# Editing an antibody Fv against a dynein light chain

The target was the dynein light chain of Paragonimus.

Target sequence: MQDNSSHELNSETAFIELNEMPVGMQADAVRFTVDAMNKNHDEGIVAAYVKRVFDRTYEPSWHCVVGRNFGSCVGHEGRSFTYFYLRENAVLLFKCG

Starting Fv, numbered sequentially along each chain: VH: QVQLVQSGAEVKKPGSSVKVSCKASGGTYEGQQNSWVRQAPGQGLEWMGWIIAQYGQTNYAQKFQGRVIITADESSNTAYMELNSLKSEDTAVYYCAKRYFEVLTLSTGKYAPEKEIWGQGTMVTVSS VL: DIVLTQTPLSLPVSLGDQASISCRSSQSLLGPFGMSILHWYLQKPGQSPKLLIYKTSNRASGVPDRFSGSGSGTDFTLKISRVEAEDLGVYFCSQSQIMRSITFGAGTKLELK

Predicted structure:
């Protein structure tokens, strides 16, 4: 018998590549990203929105990169990193500073 | 537990096409990614492409671009791989694999961990 | 395209030996904090491949703790602390990022001396 948790992929599904955040914080990262993307397609505007809201919600300093294809190598504070795909964009969000 | 059952072995002539099916049964209603990987006799694994049917997205290995068509029928939970213009070097076992990425879906709040299952393989022999 | 080079191609062992298999990537597989997105599969004789290690060092469900993965960037290693008969077969490394292409190494055959 299948798990009672039906799970359909949709435009609010984040594909988690790497995560070093508590579950609630990661859920906020996804939610704020969806909110930003619903308002604007520009990756820079989405990244700025998510960074700003995270700074306000979880204290500075957060950094966010949004794009279809990029390399990265960053340092981050413990339990303050997530990297996921949403709507064909990679989203990198981490705290440093 | 989910199982992937593939269609049976096929013998084909050069220049023809083959379509291999991969049906998921006994498990999760939705798969996230269906990949096709082949293995020539005595050789390693070669990725051919994948489909994420719910996003309507495919990605094909450059070597197979233009010859491979990967499709899925979500109502029957079956994925397909069609390889055209067959050559003798296409003789191989063709595997399907279904990946369930680690996901978080905002609208449902549901978290699903990563897992991966493979079909039993389908031997396709191309000979004149 | 990313090329994965495995060494050795054949690794003869006695049961109980420690075994080590190397995979080198033509391009860095570094993620945002140095952890690389590289996977290991085992294909036993007559069977389909099975996922063994994902994201460099995480054991898949049901995989014994004698298997461990490590590495970063371009260099990755799979270790088996004590080889058992059920471990014999061909080991493949693979790179896979979400929404991207997938690449496999050529394989390393773990076999009895």
């Amino acid at each position: 018998m299948q798990d009672n948790s039906s799970h359909e992929l949709n435009s609010e599904t984040a594909f988690i590549e790497l995560n070093e955040m508590p579950v609630g914080m990661q859920a906020d990262a996804v939610r704020f990203t969806v909110d930003a993307m619903n308002k604007n397609h520009d990756e820079g505007i989405v990244a700025a929105y998510v960074k700003r809201v995270f700074d306000r919600t979880y204290e500075p300093s957060w950094h966010c990169v949004v794009g279809r294809n990029f390399g990265s190598c960053v340092g981050h504070e413990g339990r303050s990193f997530t990297y996921f795909y949403l709507r064909e964009n990679a989203v990198l969000l981490f705290k440093c500073g | 537990q989910v199982q992937l059952v593939q269609s049976g072995a096929e013998v084909k002539k050069p220049g023809s096409s083959v379509k291999v099916s991969c049906k998921a049964s006994g498990g999760t209603y939705e798969g996230q990614q269906n990949s096709w990987v082949r293995q020539a006799p005595g050789q390693g694994l070669e990725w051919m492409g994948w489909i994420i049917a719910q996003y309507g997205q495919t990605n094909y290995a450059q070597k197979f671009q233009g010859r491979v068509i990967i499709t899925a029928d979500e109502s029957s939970n079956t994925a397909y791989m069609e390889l055209n213009s067959l050559k003798s070097e296409d003789t191989a076992v063709y595997y399907c694999a279904k990946r369930y990425f680690e996901v978080l879906t905002l609208s449902t709040g549901k978290y699903a961990p990563e897992k991966e299952i493979w079909g039993q393989g389908t031997m396709v022999t191309v000979s004149s | 395209d990313i090329v994965l080079t495995q060494t050795p191609l054949s690794l003869p062992v006695s049961l109980g030996d420690q075994a080590s298999i190397s995979c080198r990537s033509s391009q860095s597989l570094l993620g945002p904090f140095g952890m690389s997105i590289l996977h290991w599969y085992l294909q036993k004789p007559g069977q389909s491949p099975k996922l063994l290690i994902y994201k460099t060092s995480n054991r898949a469900s049901g995989v014994p703790d004698r298997f461990s993965g490590s590495g970063s960037g371009t260099d990755f290693t799979l270790k088996i602390s004590r080889v058992e008969a059920e471990d014999l077969g061909v080991y493949f490394c693979s790179q896979s990022q979400i929404m991207r292409s997938i690449t496999f190494g050529a394989g390393t055959k773990l076999e009895l001396k």

All structures and outcomes here were predicted by computation, and none was measured.

## The target's strands and the loops beside them

The first step made the edit V103→T in the antibody's heavy-chain CDR-H3, and the variant was superior by the score, becoming the template for further edits. Threonine rested against target strand residues T13 and F15, just as valine had. It has a similar branched shape, with a hydroxyl replacing a methyl, which may have suited a partly exposed site. The contacts themselves did not explain the gain.

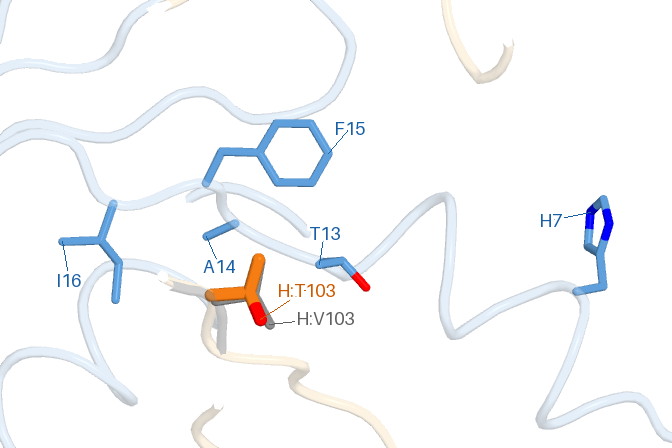
Heavy-chain V103→T, with the old side chain in gray, the new one in orange, and target T13, A14, F15 and I16 in blue. These views use one predicted model apiece and draw its polar contacts as dashes; the text counts only contacts that most of the models share.

Light-chain F33→H, in CDR-L1, left the score about level, and the template kept phenylalanine. Both rings lay against target H76 and F81, and histidine also reached L18. Elsewhere, light-chain P32 gained a backbone hydrogen bond with target V74, and heavy-chain L106 met target V30. A more polar ring was thus tolerated, but the added contacts brought no clear benefit.

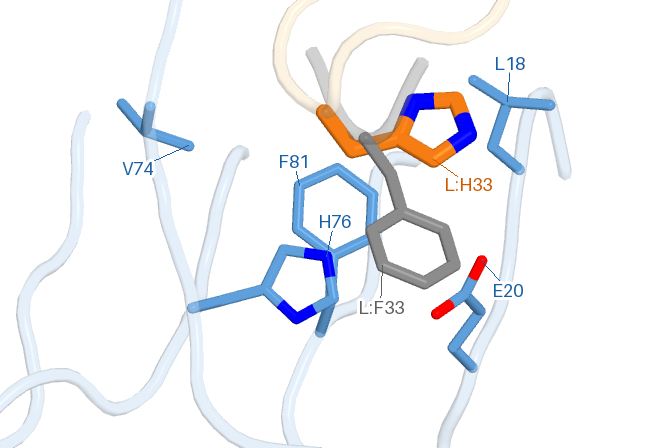
Light-chain F33→H beside target L18, V74, H76 and F81.

Next came light-chain I98→L in CDR-L3, which was inferior by the score and was dropped. Isoleucine had fitted against target F15, E17 and Y85, with backbone hydrogen bonds to the latter two. Leucine retained only the bond to E17 and the packing with Y85, while heavy-chain Y55 lost touch with target E88. Since these side chains are isomers, the likely cause was shape: isoleucine branches closer to the backbone and appeared to fit these strands better.

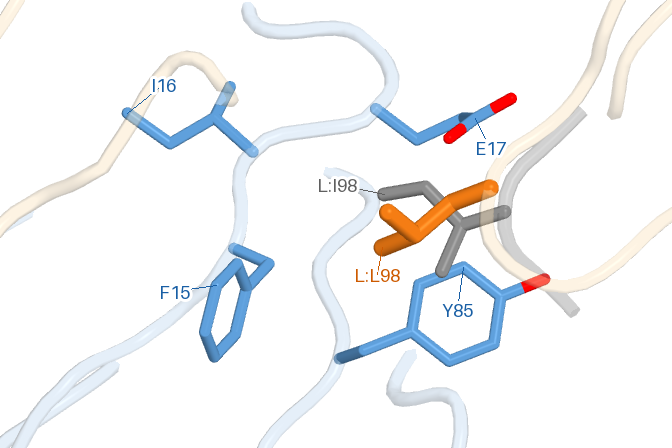
Light-chain I98→L with target F15, I16, E17 and Y85.

## Between strand and helix

With heavy-chain L104→Y in CDR-H3, the design was superior by the score and became the template. The backbone pairing with target A14 held, while the side chain's contacts on the target helix moved from Q26 and A27 to A27 and V30. Heavy-chain Y111 also settled against target V23 and hydrogen-bonded to its backbone, although light-chain P32 parted from target F81. The larger ring probably covered the helix better, and the new contacts nearby may have contributed.

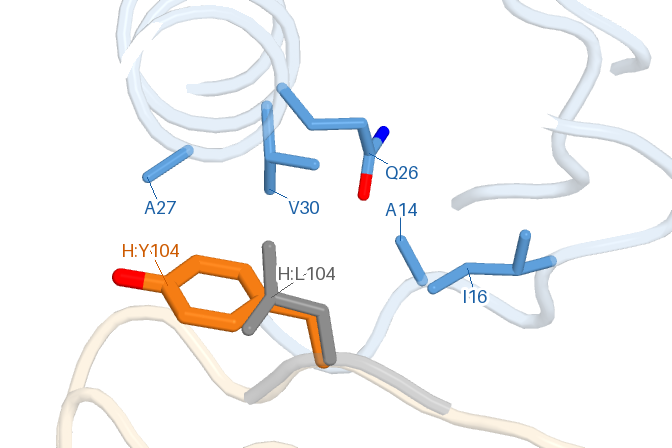
Heavy-chain L104→Y among target A14, Q26, A27 and V30.

## CDR-H1 and the light-chain loops

Heavy-chain T28→V in CDR-H1 made no appreciable difference to the score and was not kept. Neither residue had a lasting contact with the target, so exchanging a hydroxyl for a methyl presumably had little to act on.

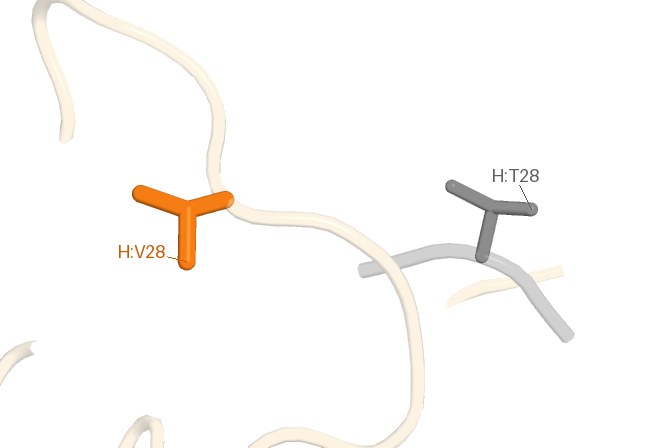
Heavy-chain T28→V, with the old binder overlaid on the new pose and no target residue near enough to draw.

Light-chain I98→L was then tried on the template that now carried heavy-chain Y104. By the score it was again inferior, and isoleucine stayed. Leucine kept its backbone bond to target E17 and its contact with Y85, but gave up the packing against F15 and E17. Heavy-chain Y55 also separated from target E88, and light-chain I37 from target E17. A similar loss on two templates strengthened the inference that branching mattered here.

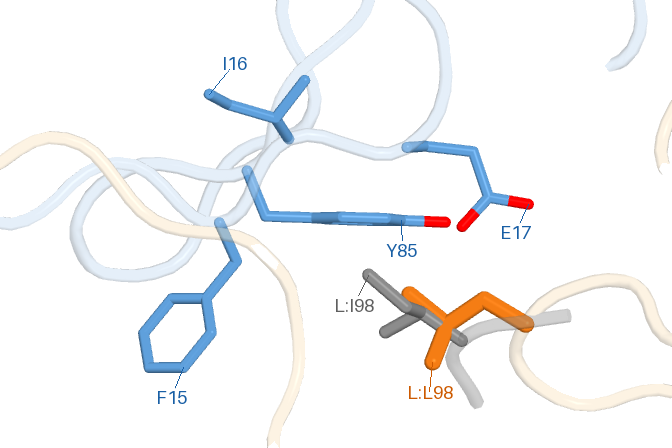
Light-chain I98→L on the updated template, near target F15, E17 and Y85.

One step combined heavy-chain E30→L in CDR-H1 with light-chain P32→L and F33→L in CDR-L1. It scored about the same as the template, which was retained. Heavy-chain position 30 lost a glancing contact with target H7. Light-chain L32 met target Y83 and formed a backbone hydrogen bond with S72, against which proline had only rested. Light-chain L33, however, merely grazed target L18 and Y83, where phenylalanine had engaged both along with F81. Gains and losses may have cancelled, or these positions may have mattered little.

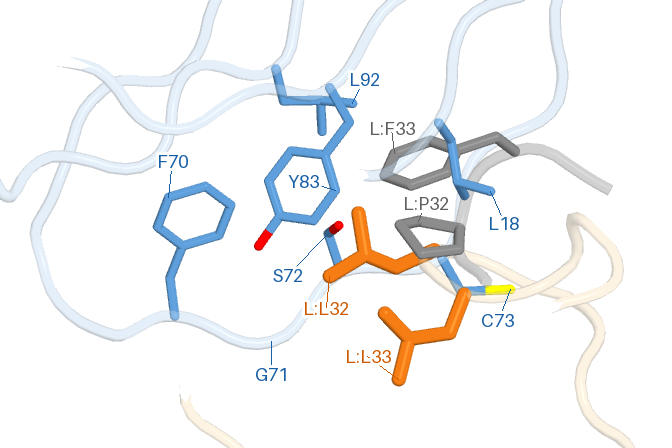
Light-chain P32→L and F33→L near target L18, S72 and Y83, with the old binder overlaid on the new pose.

## The flanks of the interface

Heavy-chain Y55→W in CDR-H2, heavy-chain Y111→R in CDR-H3 and light-chain I37→V in CDR-L1 were together superior by the score, and all entered the template. W55 kept tyrosine's contacts with target F15 and E88 and extended its broader ring to Y85. R111 preserved the packing with target V23 and the hydrogen bonds to its backbone and to Q26, but no longer touched I16. The shorter V37 gave up target E17 and L18, and light-chain F33 also left L18. Wider aromatic coverage was a plausible source of the gain, but no edit was tested alone.

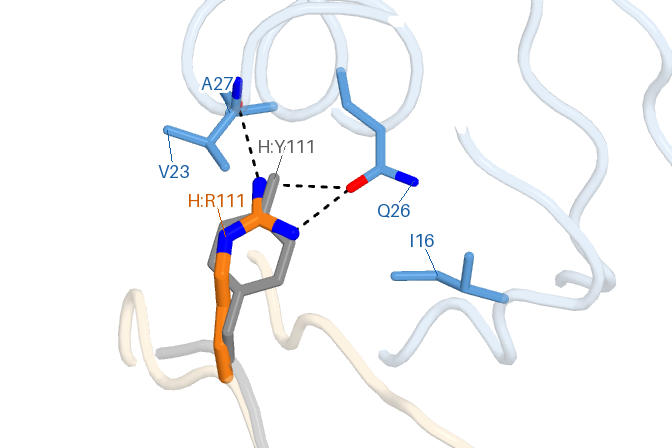
Heavy-chain Y111→R beside target I16, V23, Q26 and A27.

The score was essentially unchanged by light-chain F33→A, so the template stood. Phenylalanine had been leaning on target Y83, whereas alanine sat against H76 and F81, and neighbouring light-chain P32 took up Y83. The loop seemed able to rearrange around the loss of a whole ring, in keeping with its tolerance of histidine.

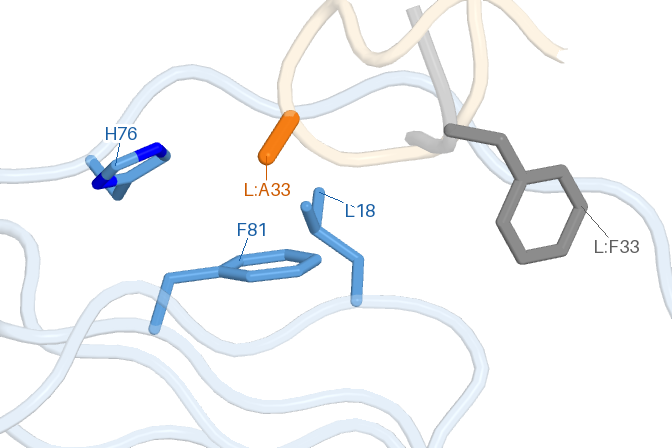
Light-chain F33→A near target L18, H76 and F81, with the old binder overlaid on the new pose.

The heavy-chain edits W55→Y, R111→Y and A112→G gave a design that was inferior by the score and was set aside. Y55 no longer reached target Y85. Y111 regained target I16 and kept its bond to Q26, but lacked the bond to the V23 backbone. G112 lost alanine's faint contacts with target S6 and H7, and heavy-chain T105 stopped packing against target T13. This fitted a benefit from tryptophan, arginine or both, although glycine could also have loosened CDR-H3.

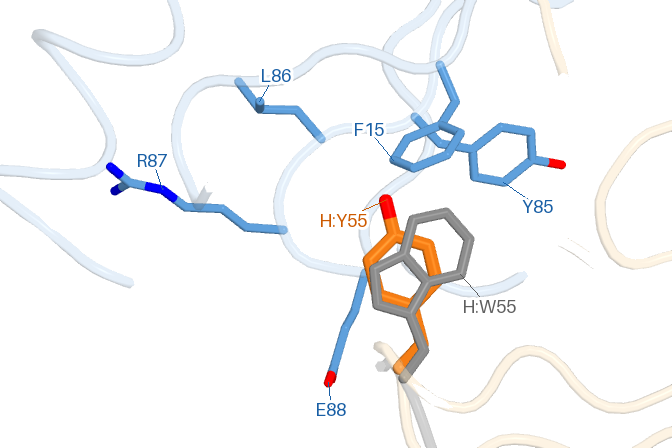
Heavy-chain W55→Y with target F15, Y85 and E88.

## In and around CDR-H3 and CDR-L3

Heavy-chain R99→Y, at the start of CDR-H3, proved inferior by the score, and arginine was kept. Neither side chain held a steady contact with the target, and light-chain P32 and F33 actually gained contacts with target Y83 and L18, respectively. The interface therefore offered no explanation. Arginine may have supported the loop from within the antibody.

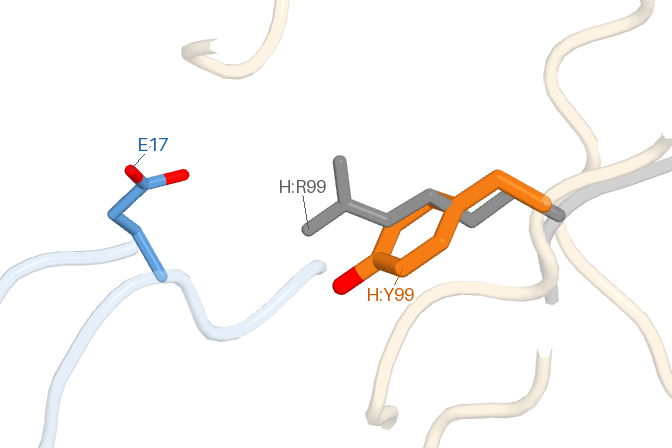
Heavy-chain R99→Y with target E17.

Heavy-chain G31→D in CDR-H1 was combined with F101→R and Y104→H in CDR-H3. The result was far inferior by the score and was discarded. In the template, G31 had brushed target L9 and F15, F101 had pressed against F15, and Y104 had covered A27 and V30. The variant could not be placed reliably on the target, so its contacts were unknown. Introducing charges beside hydrophobic residues while shrinking the ring at the helix may have been costly, but the effects could not be separated.

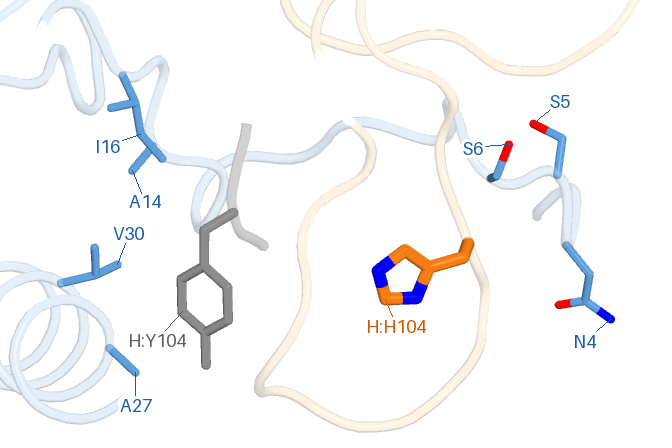
Heavy-chain Y104→H near target A14, I16, A27 and V30, with the variant overlaid on the template's pose.

Light-chain R100→N in CDR-L3 was inferior to the template by the score and was not adopted. Arginine had only skimmed target N69 and F70, and the shorter asparagine made no steady contact. Heavy-chain S107 also lost its hydrogen bond to target N10, and heavy-chain T105 its packing with target T13. Arginine's reach or charge may have helped, perhaps indirectly.

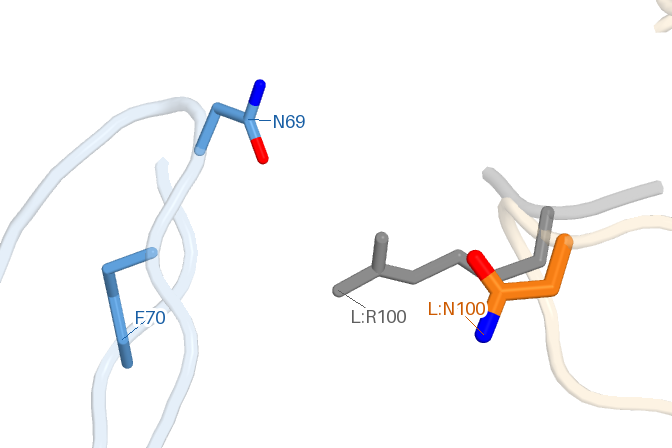
Light-chain R100→N beside target N69 and F70.

Another step joined heavy-chain F101→L and Y104→E with light-chain P32→I. By the score it was far inferior, and the template stayed as it was. L101 still touched target F15. E104 kept the backbone pairing with target A14 and the contact with A27, but lost V30. Light-chain I32 only grazed target S72 and C73, where proline had sat against S72. The pose shifted, and heavy-chain S107 lost its bond to target N10. A carboxylate facing a nonpolar patch of helix was a likely liability, though the other edits could have shared the blame.

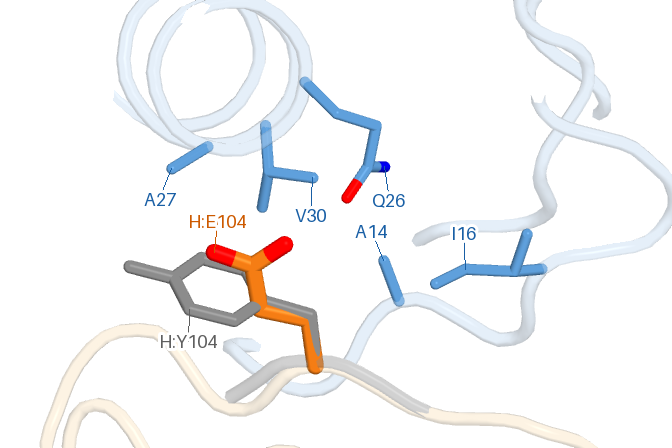
Heavy-chain Y104→E among target A14, Q26, A27 and V30.

Light-chain Q97→P in CDR-L3 came out superior by the score and was carried forward. Both residues made only marginal contact with target E17. Heavy-chain T105 lost its packing with target T13, and light-chain I98 a backbone bond to target Y85, so the contacts did not account for the gain. Proline restricts the backbone and may have steadied the loop that presented I98.

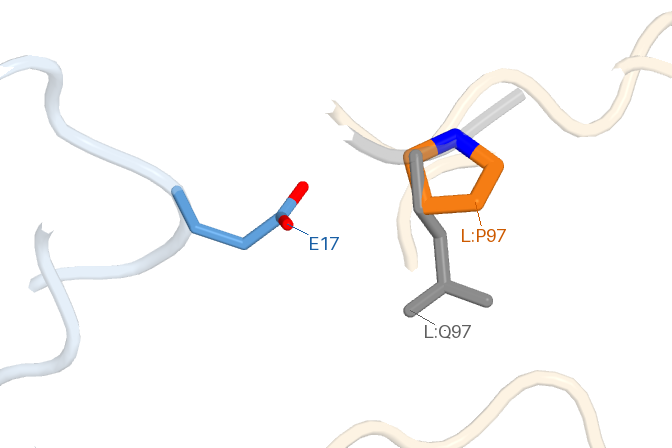
Light-chain Q97→P beside target E17.

## The interface as a whole

That design was the best overall, and far superior to the start by the score. It carried heavy-chain Y55→W, V103→T, L104→Y and Y111→R, with light-chain I37→V and Q97→P.

Final Fv: VH: QVQLVQSGAEVKKPGSSVKVSCKASGGTYEGQQNSWVRQAPGQGLEWMGWIIAQWGQTNYAQKFQGRVIITADESSNTAYMELNSLKSEDTAVYYCAKRYFETYTLSTGKRAPEKEIWGQGTMVTVSS VL: DIVLTQTPLSLPVSLGDQASISCRSSQSLLGPFGMSVLHWYLQKPGQSPKLLIYKTSNRASGVPDRFSGSGSGTDFTLKISRVEAEDLGVYFCSQSPIMRSITFGAGTKLELK

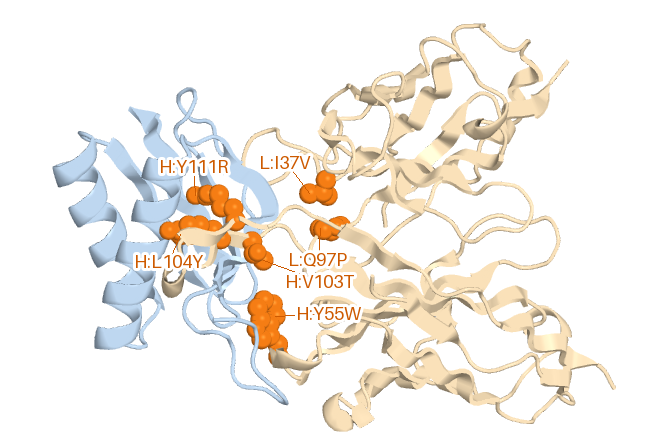
The final complex, with the target in pale blue, the binder in pale orange and the side chains that differ from the start as orange spheres.

The predictions favored a binder that paired its CDR-H3 backbone with the target, through heavy-chain E102, Y104 and L106 opposite target I16, A14 and E12. Along that stretch they preferred threonine to valine at 103, and tyrosine to leucine at 104, facing target A27 and V30. Target F15 and Y85 formed a patch covered by aromatic and hydrophobic side chains: heavy-chain W55 and F101, and light-chain I98 and M99. Heavy-chain R111 supplied hydrogen bonds to the helix, although it and W55 were favored only in a group with light-chain V37.

In CDR-L3, the predictions favored proline at light-chain 97 followed by the β-branched isoleucine at 98, while light-chain 33 and heavy-chain 28 tolerated change without reward. They argued against leucine at light-chain 98, against the replacements tried for heavy-chain R99 and light-chain R100, and most strongly against the combinations that replaced both heavy-chain F101 and Y104 and brought charge to the target's nonpolar patches.